# A nanobody against gamma-glutamylcyclotransferase

The surface this nanobody covers includes a loop with neighboring prolines, a patch where helices meet strands, and a loop rich in arginine. It belongs to a gamma-glutamylcyclotransferase from Hyphomicrobiales, possibly shown here as a single domain. All structures and outcomes below are computer predictions, not measurements.

Target: MTDMIAVFGYGSLVNQATLPPGTPSIPGTLSGFRRAWRIAGKTPIGHTCGLTAEPADGSAIRGTLILYPRSELADLDEREWRYDRHDLDLAAFSPDGDAAAAPTTRIVYRVKREHERWGDEDHPVIQSYVDCVLRGYFERWGVLGVRHFVETTAGWQVPIRRDRAEPRYRRAVRITAEEEDLFDRILAEAGARWID

Starting nanobody: EVQLVESGGGLVQPGGSLRLSCTTSTSNYPIYDRGWYRQAPGKQRELVASILLDGTARYADSMKGRFTISRDNARNTVFLEMNNLTTEDTAVYYCNAFVWKTILIQKDYWGQGTQVTVSS

Backbone model:
């Protein structure tokens, strides 16, 4: 018997293509949080800005609980070296449907205080990463899911570097021209801007 | 631990063709994608082509129309068909597999490389 916990995904982990096929995930809403483009730093793909979750009273974000072996948490913590692991209250997550099998230990990774820094011109958001995330939200909740993601994420003043021709994100996904137009339109409505 | 073995390199004249192959050992999780990279003397390793779990292929712009990536899942093998080769294609070609190590962690694995030399 494997002792399982649940990891709340709020970015690329919502996209099932980033997970092994058949990985169980439970869609729902996490209360008391927003997303933010607040992990500016040097990465293997250059100077970029990553996504975090942060406490925000009265706010809620959609995402997924992903079942994960407790015995492998140390490896995950090491992989997520810029993040701290935080326990979630059981009442904070509201599943979309019946979640009777969900573990009672639930966690979220959010950026360490020393790495918490808004993106800027020199640390842009990477378009191929955003595409992966928005495709995950689109597949799970449709257009309204994409709009909700954008509306509940702070930091769209951080520029988005175009990279669809040569995606920098290692887990980049292929999206259709219709999806490109949809995502770009919704992002533009939120004040996003693109750089090369 | 995933092991990768490349073959099919060698010396070829300009305009010629080669077929590279790369066989992987099995892993506990599916392989996210397979790829071919190359590194010419004095240059950084660069993507040539990749093929995702869903079968979608991607090519670097300079290889457009000349190279084809494909995979044979029954043999755990990925191929790179290289046509109309030029001296600029001379490099060590590396096979890559991007594999889920755990549900949430992925890792790149690399072969030892196979030399392709395009010379008259």

Numbering is sequential along each chain rather than following an antibody scheme. Each step edits the template, meaning the best design so far, and is compared with it. Edited residues are always the binder's.

## The CDR3 tip and the flanking loops

Problem 1. In CDR3, L104 nestles among the target's V7, L13, I66, Y68 and L76, while I105 lies against its D75, L76 and R79. Does L104→Y/I105→Y reduce predicted affinity?

Solution. Yes, it seems to fall sharply, and the template stays. No reliable binding arrangement emerges. Two bulky rings may crowd a site that accommodates aliphatic side chains, though either edit could be responsible.

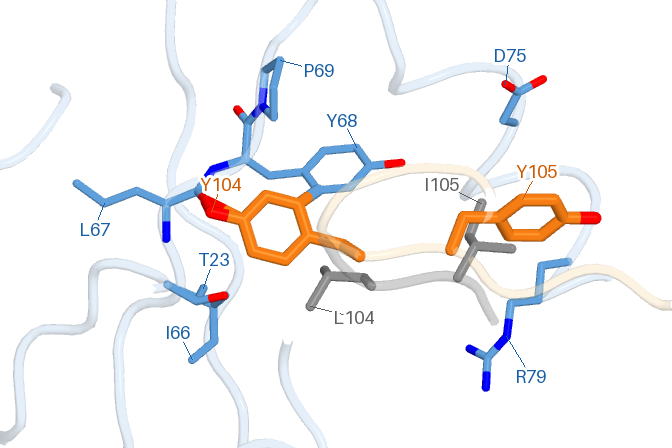
L104→Y/I105→Y near target I66, Y68, D75 and R79, with old side chains gray, new ones orange and target residues blue. In every panel, a dashed line is a polar contact in that particular model; the text goes by what most predictions agree on, which may be fewer bonds.

Problem 2. Y29 in CDR1 touches target P20. R58 in CDR2 touches target P167 and sits near the like-charged R174. Would I regret ordering Y29→F/R58→Y?

Solution. Probably; predicted binding gets worse, so neither edit is kept. F29 still meets P20, and Y58 still meets P167 without the charge repulsion. These contacts do not explain the loss.

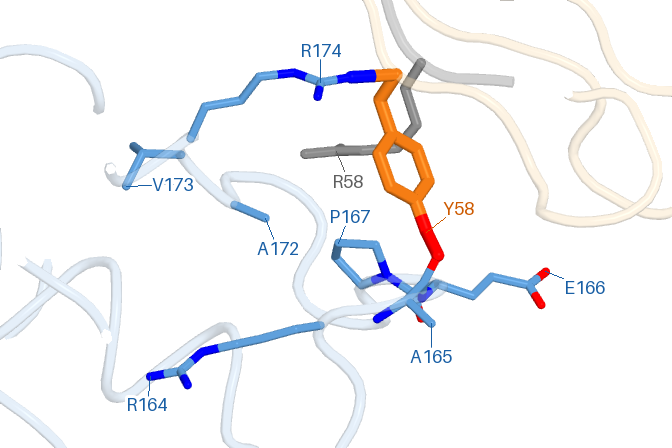
R58→Y near target E166, P167 and R174.

## The target's arginine loop

Problem 3. The ring of F98 in CDR3 rests against target R170 and R171. Is predicted binding gained or reduced with F98→I?

Solution. Greatly reduced, and F98 stays. The complex can no longer be modelled with confidence. An aromatic face can lie along an arginine and attract its positive charge, which branched isoleucine probably cannot reproduce.

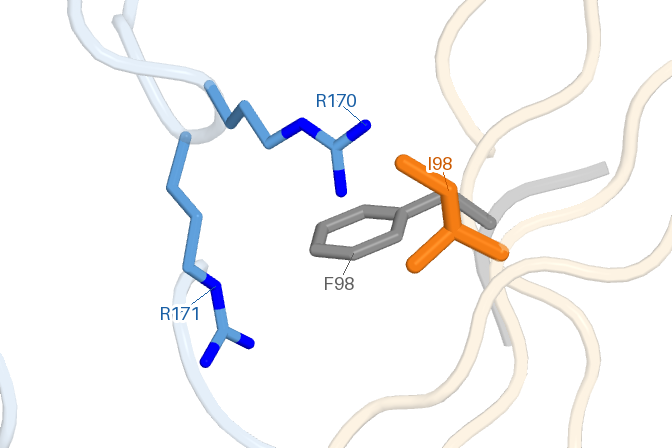
F98→I beside target R170 and R171.

Problem 4. With F98 again against both arginines, does F98→L reduce predicted affinity?

Solution. Yes, it seems to decrease, though less than with isoleucine, and the template stands. L98 reaches R170 but loses R171. Hydrophobicity alone appears insufficient, and the ring's breadth probably matters.

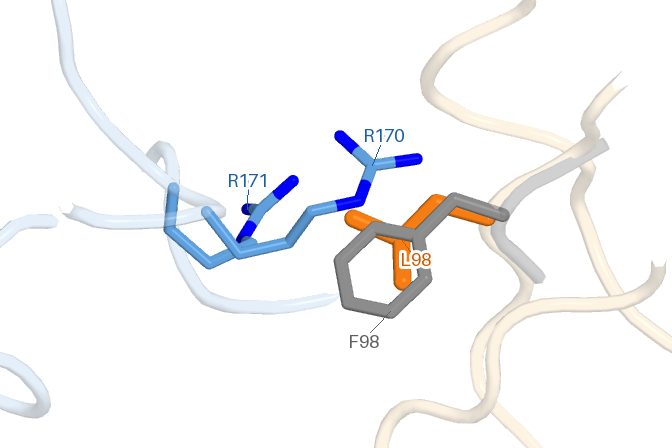
F98→L beside target R170 and R171.

Problem 5. A57 in CDR2 hydrogen-bonds through its backbone to target R174. Is A57→T an edit I'd regret ordering?

Solution. No, it improves predicted binding and enters the template. T57 has no persistent contact with the target. The binder's Y29 also leaves target P20, and its T56 leaves R174. The contacts cannot account for the gain, but they suggest these peripheral interactions are dispensable.

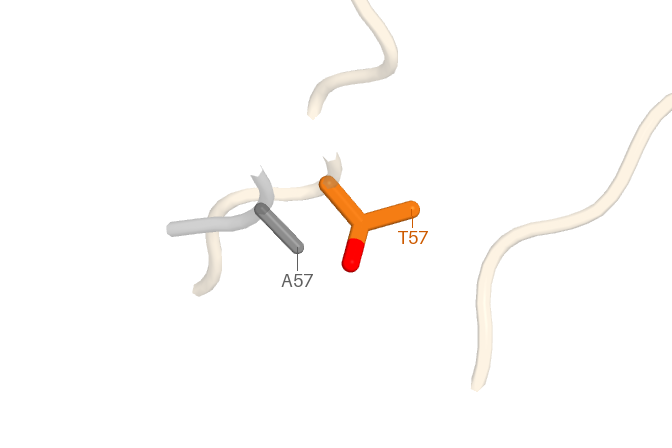
A57→T, with no target residue close enough to draw.

## CDR3 and the salt bridges

Problem 6. W100 in CDR3 lies along target T18, L19, P20 and P21 and hydrogen-bonds to the T18 backbone. D108, in the same binder loop, forms a salt bridge with target R170. Does W100→F/D108→E gain or lose predicted binding?

Solution. It loses a great deal, and both edits are dropped. The binder finds no dependable placement. Phenylalanine lacks tryptophan's hydrogen-bond donor and some of its area, while glutamate extends the charge farther out. Either could matter.

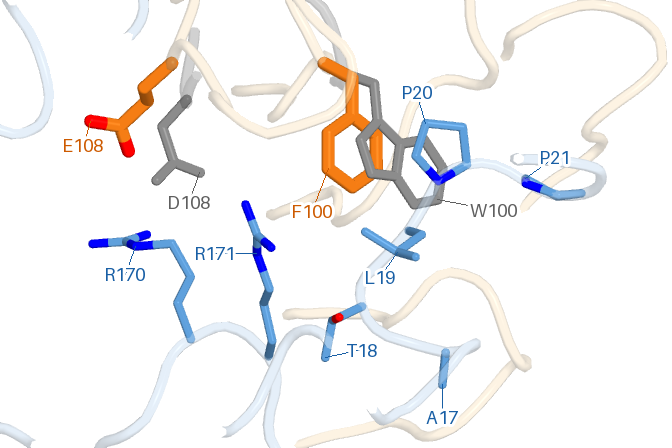
W100→F/D108→E with target T18 to P21, R170 and R171.

Problem 7. L104 occupies the hydrophobic pocket formed by target V7, L13, I66, Y68 and L76. Does L104→R reduce predicted affinity?

Solution. Yes, the expected drop is steep, and leucine stays. No trustworthy complex results. Burying a long, charged side chain among nonpolar ones is likely costly, and this edit shows that changing position 104 alone can undo the modelled interface.

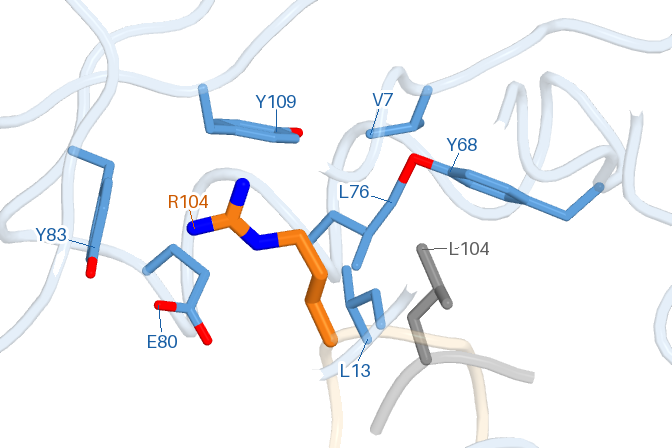
L104→R with target V7, L13, Y68 and L76.

Problem 8. T102 in CDR3 hydrogen-bonds to target Y68 and touches Y68 and E72. I105 leans on target D75, L76 and R79. Would I regret ordering T102→W/I105→G?

Solution. Probably; predicted binding is far worse, and the template is unchanged. The binder's position becomes uncertain. Tryptophan replaces a small hydroxyl-bearing side chain with a large ring, and glycine removes a side chain while loosening the loop. Their effects cannot be separated here.

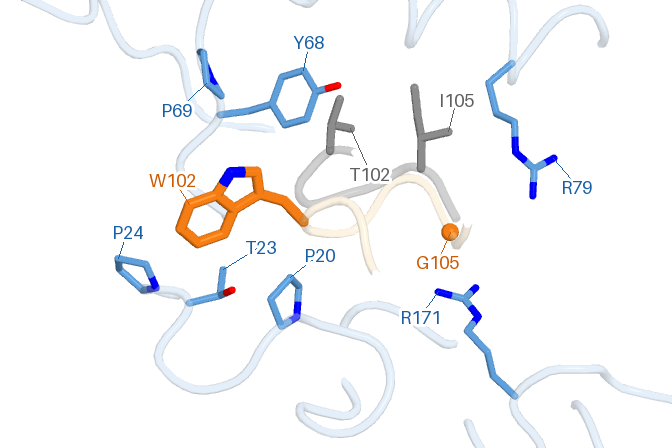
T102→W/I105→G laid onto the earlier design's pose, near target P20, Y68 and R79.

Problem 9. D33 in CDR1 forms a salt bridge with target R170, and L104 fills the hydrophobic pocket. Is predicted binding gained or reduced with D33→R/L104→K?

Solution. Heavily reduced, so neither is carried forward. No convincing arrangement is found. Both edits plausibly hurt, since one would set a positive charge against R170 and the other would put one in the pocket.

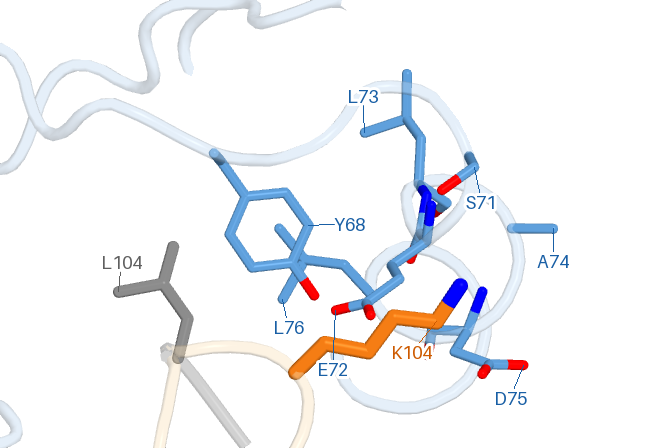
L104→K laid onto the earlier design's pose, near target Y68, E72, D75 and L76.

## The face around Y68 and L76

Problem 10. I105 touches target D75, L76 and R79 on a helix. Does I105→L reduce predicted affinity?

Solution. Yes, it seems to drop substantially, and isoleucine remains. L105 keeps D75 and R79 but loses L76. The two side chains are isomers, so shape is the likely cause: isoleucine branches nearer the backbone, which may help it meet L76.

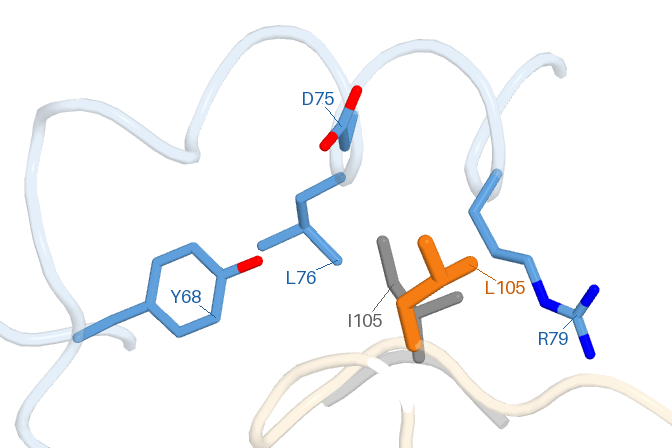
I105→L with target Y68, D75, L76 and R79.

Problem 11. T102 sits against target E72 and hydrogen-bonds to Y68. Is T102→M an edit I'd regret ordering?

Solution. Probably; modelled binding gets much worse, and threonine stays. There is no well-defined complex to inspect. Like tryptophan earlier, methionine is larger and has no hydroxyl, suggesting that this position needs a small hydrogen-bonding side chain.

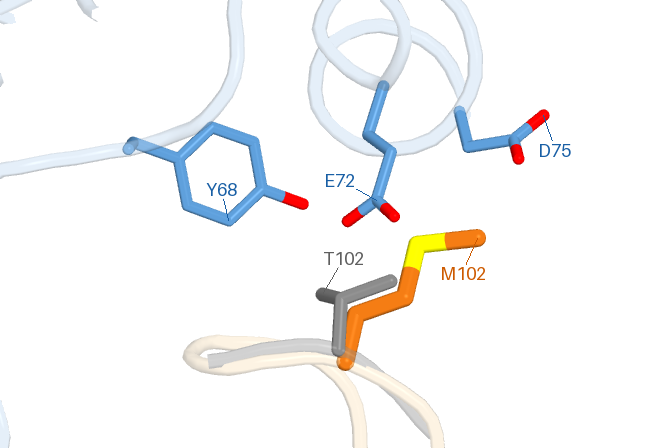
T102→M with target Y68, E72 and D75.

## The proline loop, the arginines and the helix

Problem 12. L53 in CDR2 only grazes target P21, while F98 rests on target R170 and R171. Is predicted binding gained or reduced with L53→N/F98→Y?

Solution. Gained, and both edits join the template. N53 makes no lasting target contact, and Y98 lies against both arginines. Tyrosine preserves the aromatic face that isoleucine and leucine lacked, while asparagine may suit a position with little to bury. Neither edit can be credited alone.

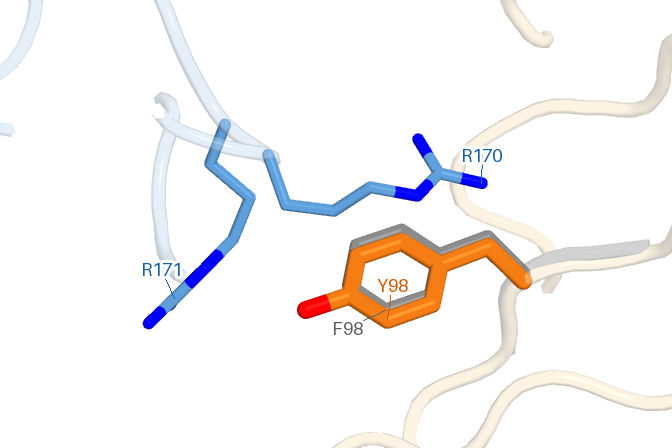
F98→Y beside target R170 and R171.

Problem 13. I105 still contacts target D75, L76 and R79. Does I105→N reduce predicted affinity?

Solution. Yes, by a wide margin, so the template holds. The binder shifts, and N105 retains only R79. Despite the nearby charges, a polar side chain seems a poor substitute. As with leucine, the loss coincides with losing L76.

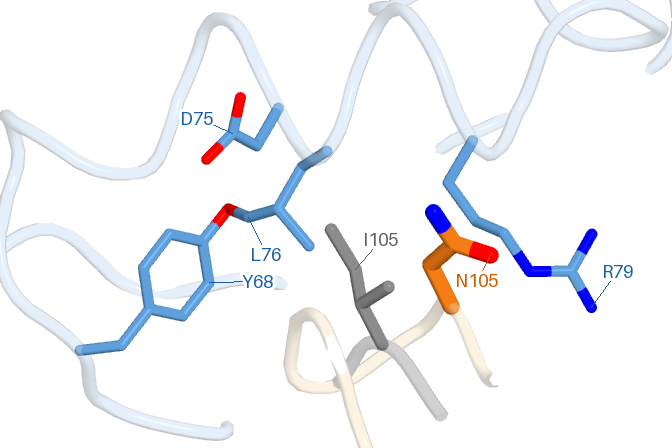
I105→N with target Y68, D75, L76 and R79.

Problem 14. D33 pairs with the positive charge of target R170. Would I regret ordering D33→E?

Solution. Probably; predicted binding gets worse, and aspartate stays. E33 still forms the salt bridge, so the contacts offer no clear explanation. Its longer, more flexible side chain may make the pairing less favorable.

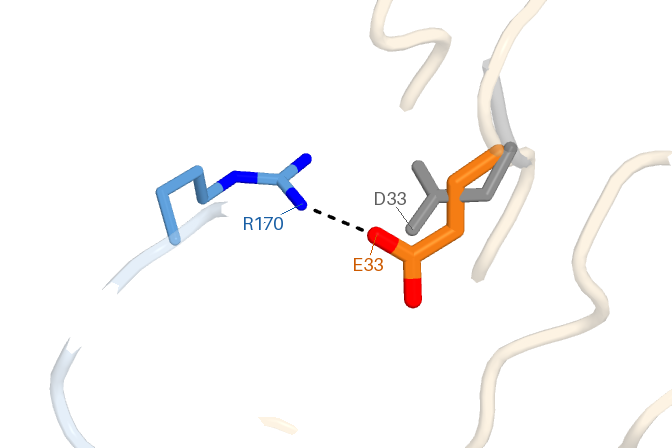
D33→E beside target R170.

Problem 15. I103 in CDR3 lies against target Y68. Is predicted binding gained or reduced with I103→P?

Solution. Gained, and the edit enters the template. P103 keeps Y68 and also meets target P20, as does the binder's P30. Proline's compact ring may fit between these surfaces, and its restricted backbone may steady the CDR3 turn.

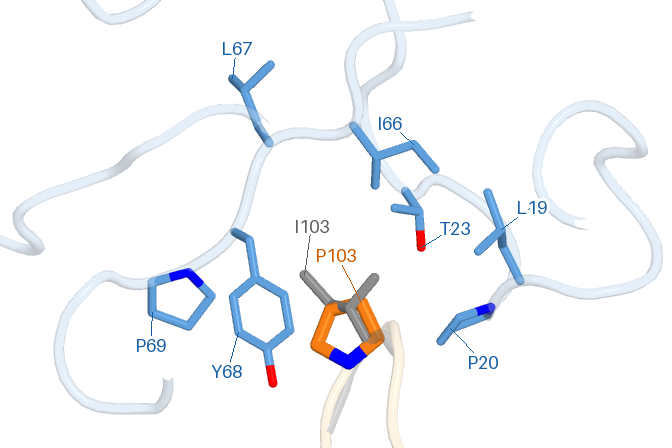
I103→P with target L19, P20, I66 and Y68.

## The whole interface

The best design carries L53→N/A57→T/F98→Y/I103→P. Its predicted binding is far better than that of the starting nanobody, and its interface is modelled with confidence.

Final nanobody: EVQLVESGGGLVQPGGSLRLSCTTSTSNYPIYDRGWYRQAPGKQRELVASILNDGTTRYADSMKGRFTISRDNARNTVFLEMNNLTTEDTAVYYCNAYVWKTPLIQKDYWGQGTQVTVSS

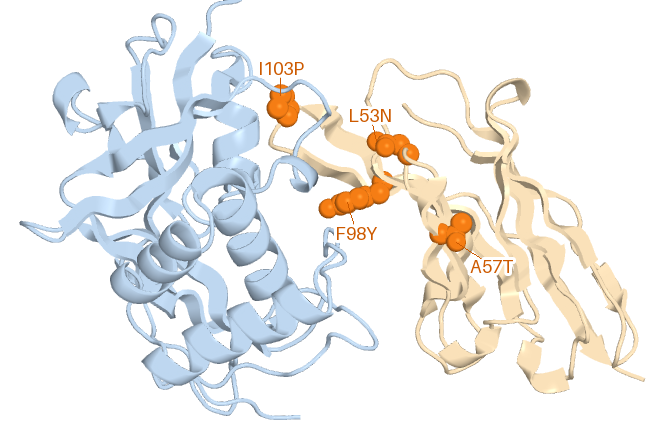
The final complex, with the target pale blue, the binder pale orange and side chains that differ from the start as orange spheres.

The predictions favor a closely fitted CDR3. They favor leucine at binder position 104 for the pocket of target V7, L13, I66, Y68 and L76, and isoleucine at 105 against the helix bearing L76. Small, hydroxyl-bearing T102 hydrogen-bonds to target Y68, while proline at 103 spans Y68 and P20. The binder's W100 covers target T18 to P21, although it is never edited alone.

At target R170 and R171, the predictions favor an aromatic ring at binder position 98 and a short acid at 33. The binder's D108 adds a salt bridge to R170, its N96 hydrogen-bonds to the same arginine, and its Q106 hydrogen-bonds to R79 and R171. Binder positions 53 and 57 appear not to need direct target contact.

The models argue against positive charge in the pocket, larger side chains without a hydroxyl at 102, aliphatic residues at 98, and changes of shape or polarity at 105. Even swaps as conservative as isoleucine to leucine or aspartate to glutamate cost predicted binding on this surface.